# Fitting a helical minibinder to a hydrophobic patch with charged borders

The site on UPF0102 protein AUK05_03195, from Candidatus Shapirobacteria, posed a problem of mixed chemistry. A helix and a neighbouring loop offered nonpolar side chains to bury, but charged residues lay close by, and these generally need either water or a polar partner. A 93-residue minibinder had to accommodate both.

Target sequence: MRIKEENFNKGRYGEKMALEYLLKKGYELIDQNYSIKIPFKGEIDLIMRDKDRLVFVEVKYKYNDRLGVPEEMIDKRKISKIKRVAEIYIVLNKPTEEKFRIDAVCILGDQIKHYQNLY

Starting binder sequence: NKAALTFFGKAAKKRLEEIEQQLAIDGDLSDDAMEKALEMIDDFLAEVRQSRSEIKAAKPKDAMALARKKIKGITKSAKDIRKFVKDNSLKNQ

Predicted complex (target, then binder):
Amino acid sequence: MRIKEENFNKGRYGEKMALEYLLKKGYELIDQNYSIKIPFKGEIDLIMRDKDRLVFVEVKYKYNDRLGVPEEMIDKRKISKIKRVAEIYIVLNKPTEEKFRIDAVCILGDQIKHYQNLY
Amino acid sequence: NKAALTFFGKAAKKRLEEIEQQLAIDGDLSDDAMEKALEMIDDFLAEVRQSRSEIKAAKPKDAMALARKKIKGITKSAKDIRKFVKDNSLKNQ
């Protein structure tokens, strides 16, 4: 009931659900809502650590499946852009990081699916 | 090569911060000048990524010297960007 209101902030709610889900899986939160404006506008919803791996997470949330499933919002151009932002983050903030991966957490209502290694 | 990469990374971060500060002061650029500045910044970040790759691949005995050389390169590139932004600020023309 609380999550079905039309005016609910879907982005913030989805990110909270994804974060709680990943924390329960044993991931560590490194950063949230990392963004850059130069040389291009880009953002990463969650930056997590899974054991020794730095993980950049895209969160997709849909209230229901009337307009398709959240997985349909994951395309190669978006993943490629996230990769560019992640590389900048690593160079500036984690200069010795050897490996990273890009994951998606797709949420349909209250159902969560976690897709690893999208790139 | 961790020490060399850390040393280079801190320098690269500092240079980018200086560019961002310059844009905060003198970022009243024409559309064409802003487009050029953003292109120069993208080239700077590409240089940083390439430099990091080279330092990572270097023999351990050479890594710190290479890092110092690459820092000089990106420092010049960042200085060129800051000068371009300052010289092309509409309030400075």
């Amino acid at each position: 009931m609380r999550i079905k209101e039309e005016n609910f902030n879907k982005g913030r709610y989805g990110e909270k659900m994804a974060l709680e889900y990943l924390l329960k899986k044993g991931y560590e939160l490194i950063d949230q809502n990392y963004s850059i404006k130069i040389p291009f506008k880009g953002e990463i919803d969650l930056i997590m650590r899974d054991k020794d791996r730095l993980v950049f997470v895209e969160v997709k949330y849909k209230y229901n499946d009337r307009l398709g499933v959240p997985e349909e919002m994951i395309d190669k151009r978006k993943i490629s852009k996230i990769k560019r932002v992640a590389e900048i983050y690593i160079v500036l903030n984690k200069p010795t990081e050897e490996k990273f991966r890009i994951d998606a957490v797709c949420i349909l209502g209250d159902q969560i699916k976690h897709y690893q290694n999208l790139y | 090569n961790k020490a060399a990469l850390t040393f280079f990374g801190k320098a690269a971060k500092k240079r980018l911060e200086e560019i961002e500060q310059q844009l905060a002061i003198d970022g009243d650029l024409s559309d064409d000048a802003m487009e050029k500045a953003l292109e120069m910044i993208d080239d700077f970040l590409a240089e940083v990524r390439q430099s990091r790759s080279e330092i990572k691949a270097a023999k351990p005995k050479d890594a710190m010297a290479l890092a110092r050389k690459k820092i000089k390169g990106i420092t010049k590139s960042a200085k060129d960007i800051r000068k371009f932004v300052k010289d092309n600020s509409l309030k400075n023309q």

All structures and binding effects described here were computed, not measured. Each round altered the parent sequence, meaning the best design up to that point, and was compared with it. Residues belong to the binder unless marked as the target's.

## Helix 1 and the far end of the target helix

In round 1, the complex bearing K13Y was predicted to be looser than that of the parent sequence. K13 had rested against target L92 and hydrogen-bonded to target N93, whereas the variant could not be placed reliably. A rigid ring may have been a poor substitute for lysine's flexible chain, and K13 stayed.

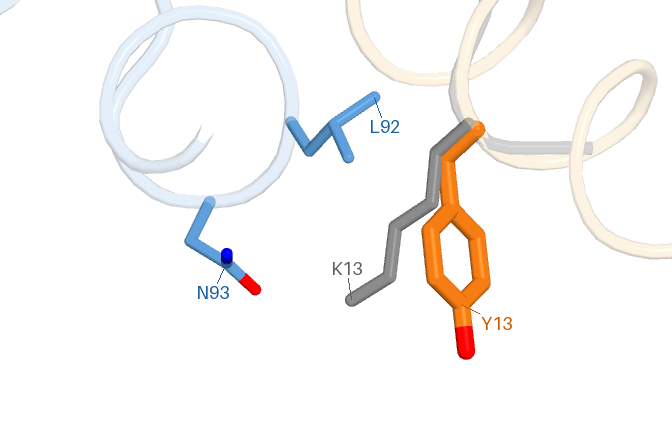
K13Y is overlaid on the earlier pose, with the old side chain in gray, the new one in orange, and target L92 and N93 in blue. Throughout, dashed lines are the polar contacts of just the one model drawn; some don't hold up in repeat predictions, and the text doesn't count them.

With T6A in round 2, computed binding came out stronger than for the parent sequence. Threonine had grazed target P95 and T96, and alanine grazed only the latter, but the binder shifted. L16 reached target V91, I41 met target P39, and R49 formed a salt bridge with target E87. Meanwhile, K2 left target T96, V48 left target V91, and K13 lost its hydrogen bond. The smaller residue may have allowed a better overall seating. T6A was carried forward.

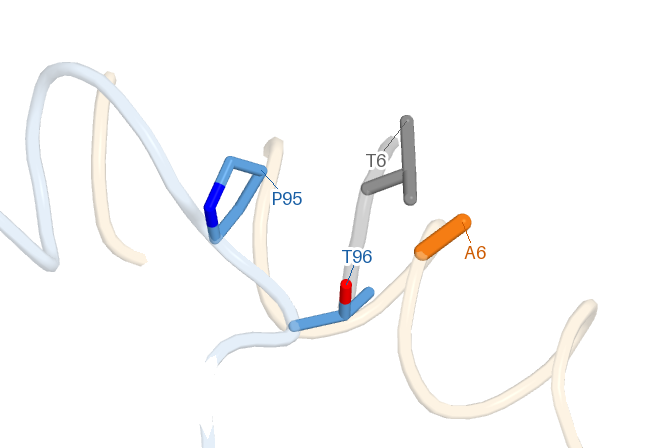
T6A is shown beside target P95 and T96.

## The nonpolar centre and the adjoining loop

With L23F + L45Y in round 3, the modelled association seemed to deteriorate sharply. L23 had lain against target I38 and P39, and L45 against target I88, but no dependable arrangement emerged with the aromatic replacements. Crowding was plausible, although neither change could be blamed separately.

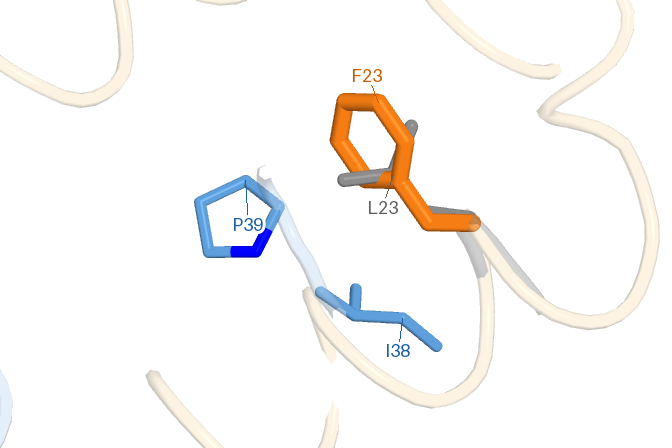
L23F is overlaid on the earlier pose near target I38 and P39.

Round 4, K13N + M34L, gave a binder predicted to be far looser than the parent sequence. K13 had contacted target L92, while M34 had only brushed target P39. The variant had no convincing placement. Asparagine may have been too short to replace lysine's packing, but the effect of M34L could not be separated out.

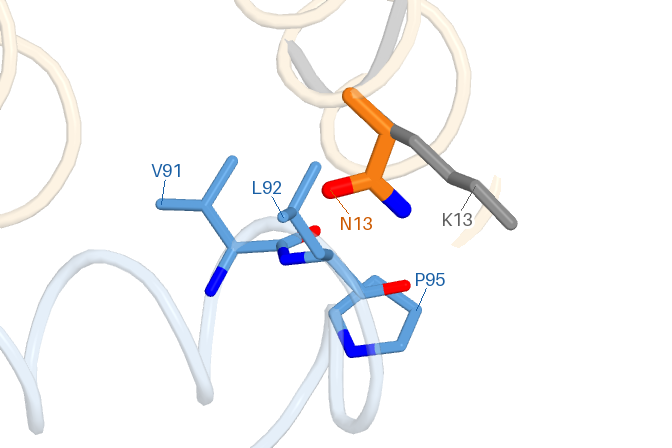
K13N is overlaid on the earlier pose near target V91, L92 and P95.

In round 5, the modelled complex bearing L45F was likely no different in strength from that of the parent sequence. Leucine had touched target I88, and phenylalanine extended to target E87 and V91 as well, while D42 added packing against target R84. The position apparently had room for a nonpolar ring, but broader contact brought no advantage, so leucine remained.

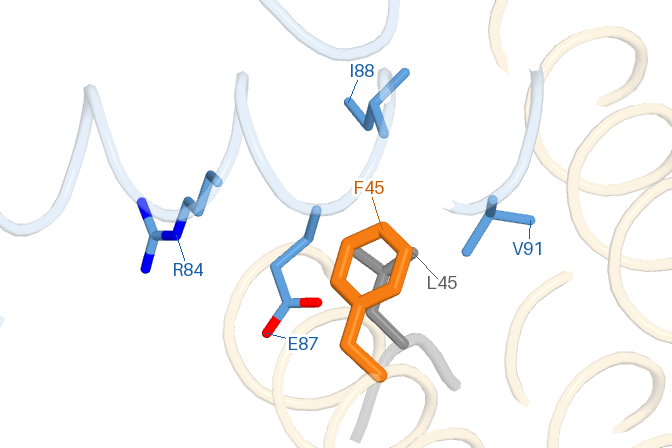
L45F is shown among target R84, E87, I88 and V91.

## The charged residues of helix 2

With D42E in round 6, predicted binding came out far weaker than for the parent sequence. D42 had formed a salt bridge with target R84, and the glutamate variant found no reliable binding position. Since the charge was unchanged, the extra methylene probably upset the local geometry.

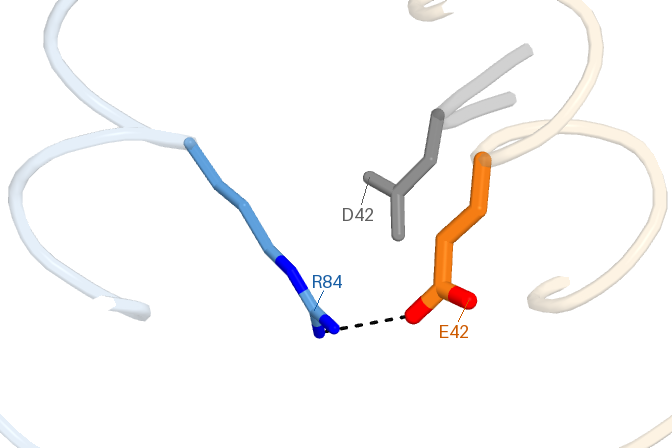
D42E is shown with target R84.

With R52A in round 7, the computed association seemed to deteriorate. Arginine had hydrogen-bonded to the backbone of target P95 and E97, whereas alanine merely skimmed target V91. The binder moved, restoring the contacts of K13 with target N93 and V48 with target V91, but breaking those of K13 with target L92 and L16 with target V91. This suggested that arginine's long reach helped anchor the binder to the target loop.

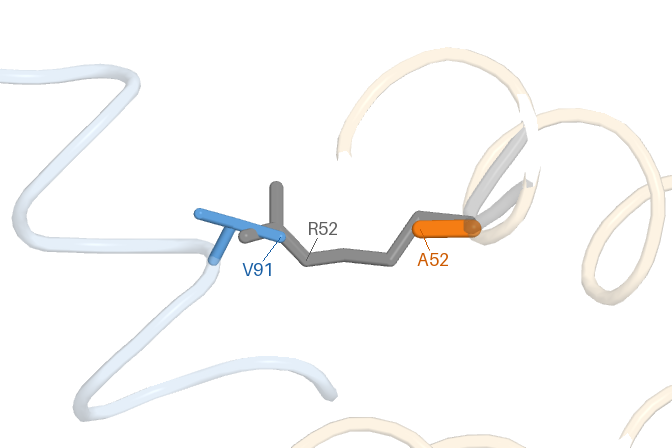
R52A is shown near target V91, with the old binder overlaid on the new pose.

Round 8, R49Y, left predicted affinity on par with the parent sequence. Arginine had paired with target E87 while sitting near the like charge of target K83. Tyrosine instead lay against target E87 and V91. In the shifted pose, V48 met target V91 and K56 bonded to the backbone of target E98, while K13 and L16 lost packing. Gains and losses may have cancelled, and R49 was retained.

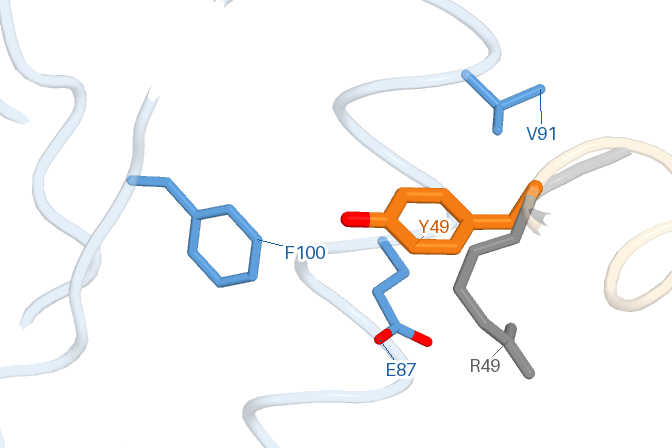
R49Y is shown near target E87, V91 and F100, with the old binder overlaid on the new pose.

## Helix 1 against the target loops

In round 9, the complex bearing E20K was predicted to be tighter than that of the parent sequence. Both side chains leaned on target I38, and K13 gained a hydrogen bond to the backbone of target L92. No new salt bridge appeared, so the benefit may have come from removing a carboxylate beside a nonpolar surface and offering more hydrocarbon. E20K joined T6A in the parent sequence.

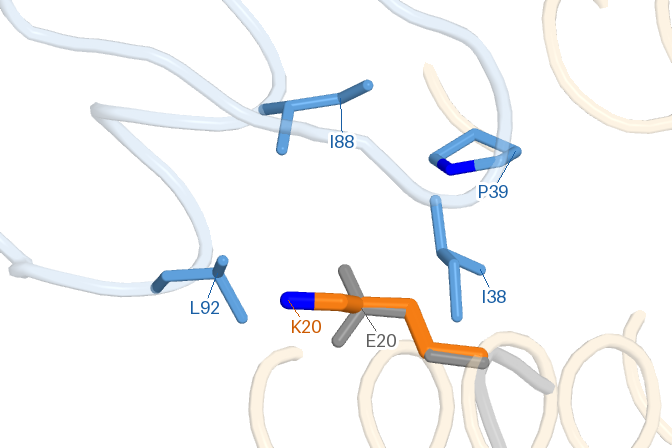
E20K is shown with target I38, P39, I88 and L92.

With A6K + K20L in round 10, computed binding came out stronger than for the parent sequence. L20 kept the contact with target I38, K6 lightly touched target T96 where alanine by then had no steady partner, and L38 gained packing against target R84. Leucine plausibly suited its nonpolar neighbour, but neither change was tested alone. Both were carried forward.

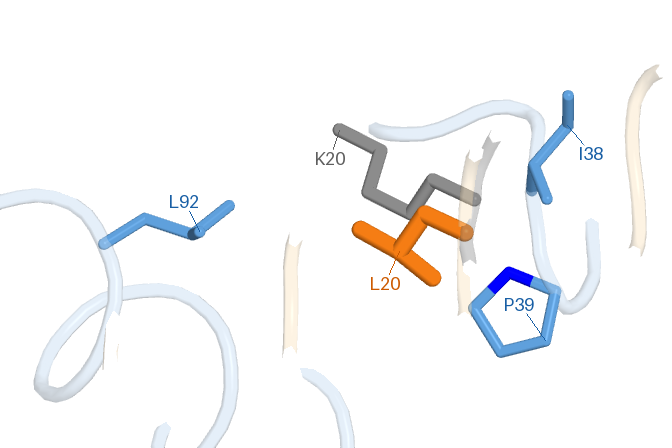
K20L is shown with target I38, P39 and L92.

## The middle and end of helix 2

With L45N in round 11, the predicted association deteriorated severely. Leucine had nestled against target E87 and I88, and the variant could not be positioned with confidence. A shorter, polar amide probably gave up hydrophobic packing and was costly to withdraw from water.

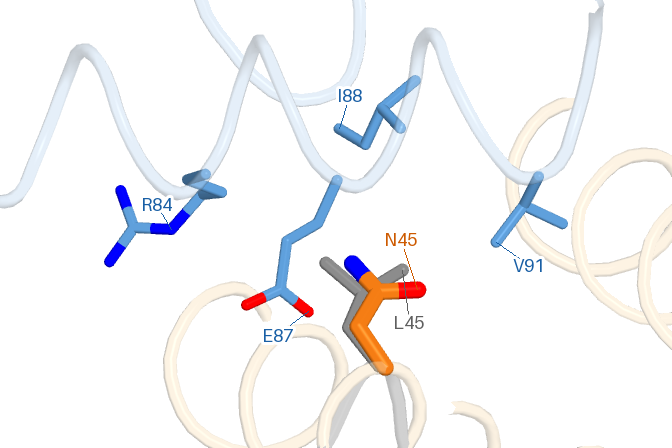
L45N is overlaid on the earlier pose among target R84, E87, I88 and V91.

Round 12, K56Y, produced a binder expected to hold about as tightly as the parent sequence. Lysine had made both packing contact and a salt bridge with target E98, and tyrosine preserved only the packing. That charge pair therefore seemed dispensable, though the change was not adopted.

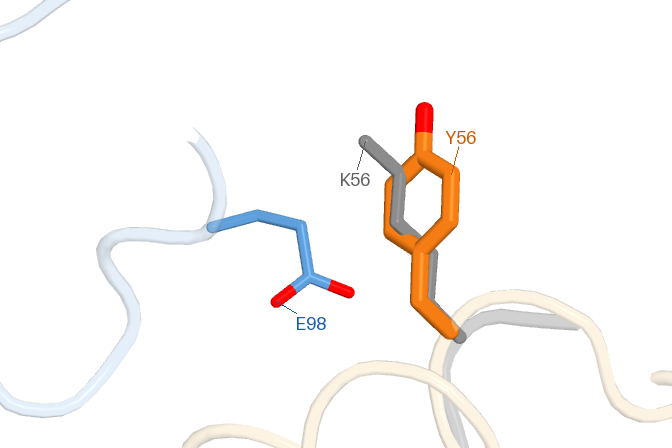
K56Y is shown beside target E98.

## The rim and the core

In round 13, the modelled complex bearing G9D was likely about as tight as that of the parent sequence. Glycine had scarcely reached target P95. Aspartate settled against it, but R52 lost its hydrogen bond to the backbone of target E97. One effect may have offset the other, and glycine stayed.

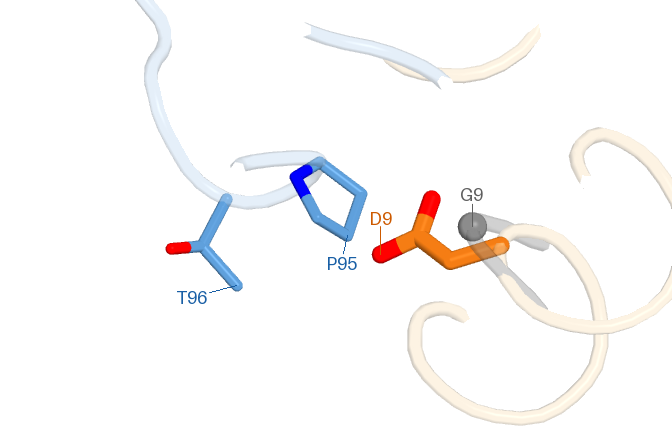
G9D is shown near target P95 and T96.

With G9D + E35D in round 14, predicted binding came out about equal to the parent sequence. D9 made the same exchange of contacts, and neither acid at position 35 engaged the target steadily. Comparison with the previous round suggested that E35D mattered little. Neither change was kept.

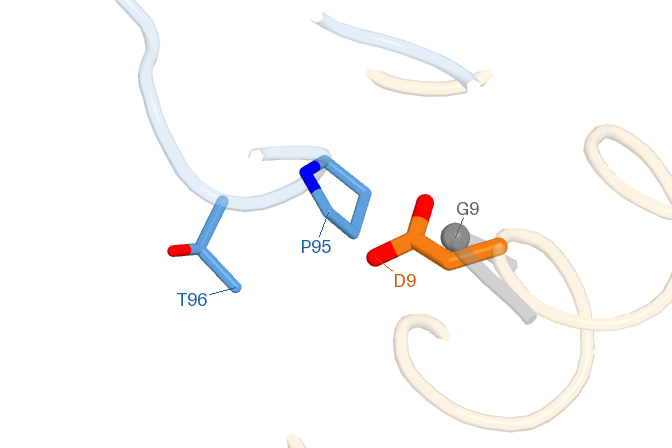
G9D, from the paired changes, is shown near target P95 and T96.

With L45D in round 15, the computed association seemed to weaken greatly. Leucine's fit against target E87 and I88 gave way to a complex with no trustworthy pose. Repulsion from target E87 may have contributed, but neutral asparagine had also fared badly while phenylalanine was tolerated. Loss of nonpolar bulk was thus the simpler inference.

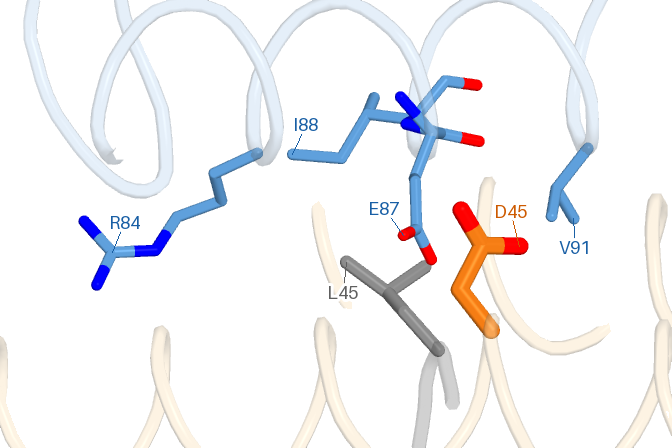
L45D is overlaid on the earlier pose among target R84, E87, I88 and V91.

Round 16, L5Q, yielded a binder predicted to match the parent sequence. Leucine had made glancing contact with target T96, and glutamine did likewise with target T96 and E98. The position was probably too peripheral for polarity to matter, and L5 remained.

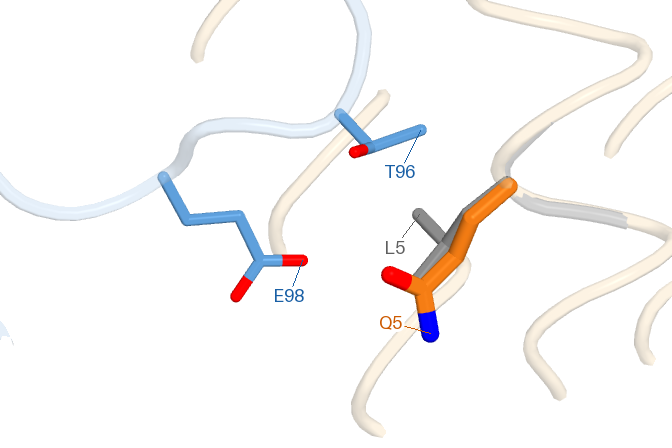
L5Q is shown near target T96 and E98.

## The interface as a whole

The best design came from round 10 and differed from the start by T6K + E20L. It was predicted to bind far better than the starting sequence, with moderate confidence in the modelled interface.

Final binder sequence: NKAALKFFGKAAKKRLEEILQQLAIDGDLSDDAMEKALEMIDDFLAEVRQSRSEIKAAKPKDAMALARKKIKGITKSAKDIRKFVKDNSLKNQ

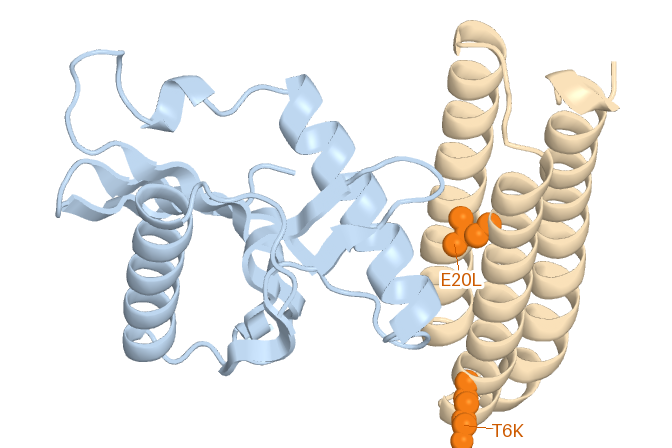
The final complex is shown with the target in pale blue, the binder in pale orange, and the side chains that differ from the start as orange spheres.

The predictions favored a nonpolar face, with L20, L23, L38 and I41 covering the target loop at I38 and P39, and L16 and L45 lying on the target helix around I88. Position 45 called for a sizeable hydrophobic residue, either leucine or phenylalanine. Designs with lysine or leucine at position 20 outranked those with glutamate, and alanine or lysine at position 6 appeared in better designs than threonine did.

Around that face, the models favored aspartate at 42 for target R84, arginine at 52 for the target backbone at E97, and lysine at 13 for target L92. Positions 5, 9, 35, 49 and 56 tolerated the replacements tried. The predictions argued against a small polar or acidic residue at 45, a longer acid at 42, truncation at 52, tyrosine at 13, and the pairs L23F + L45Y and K13N + M34L.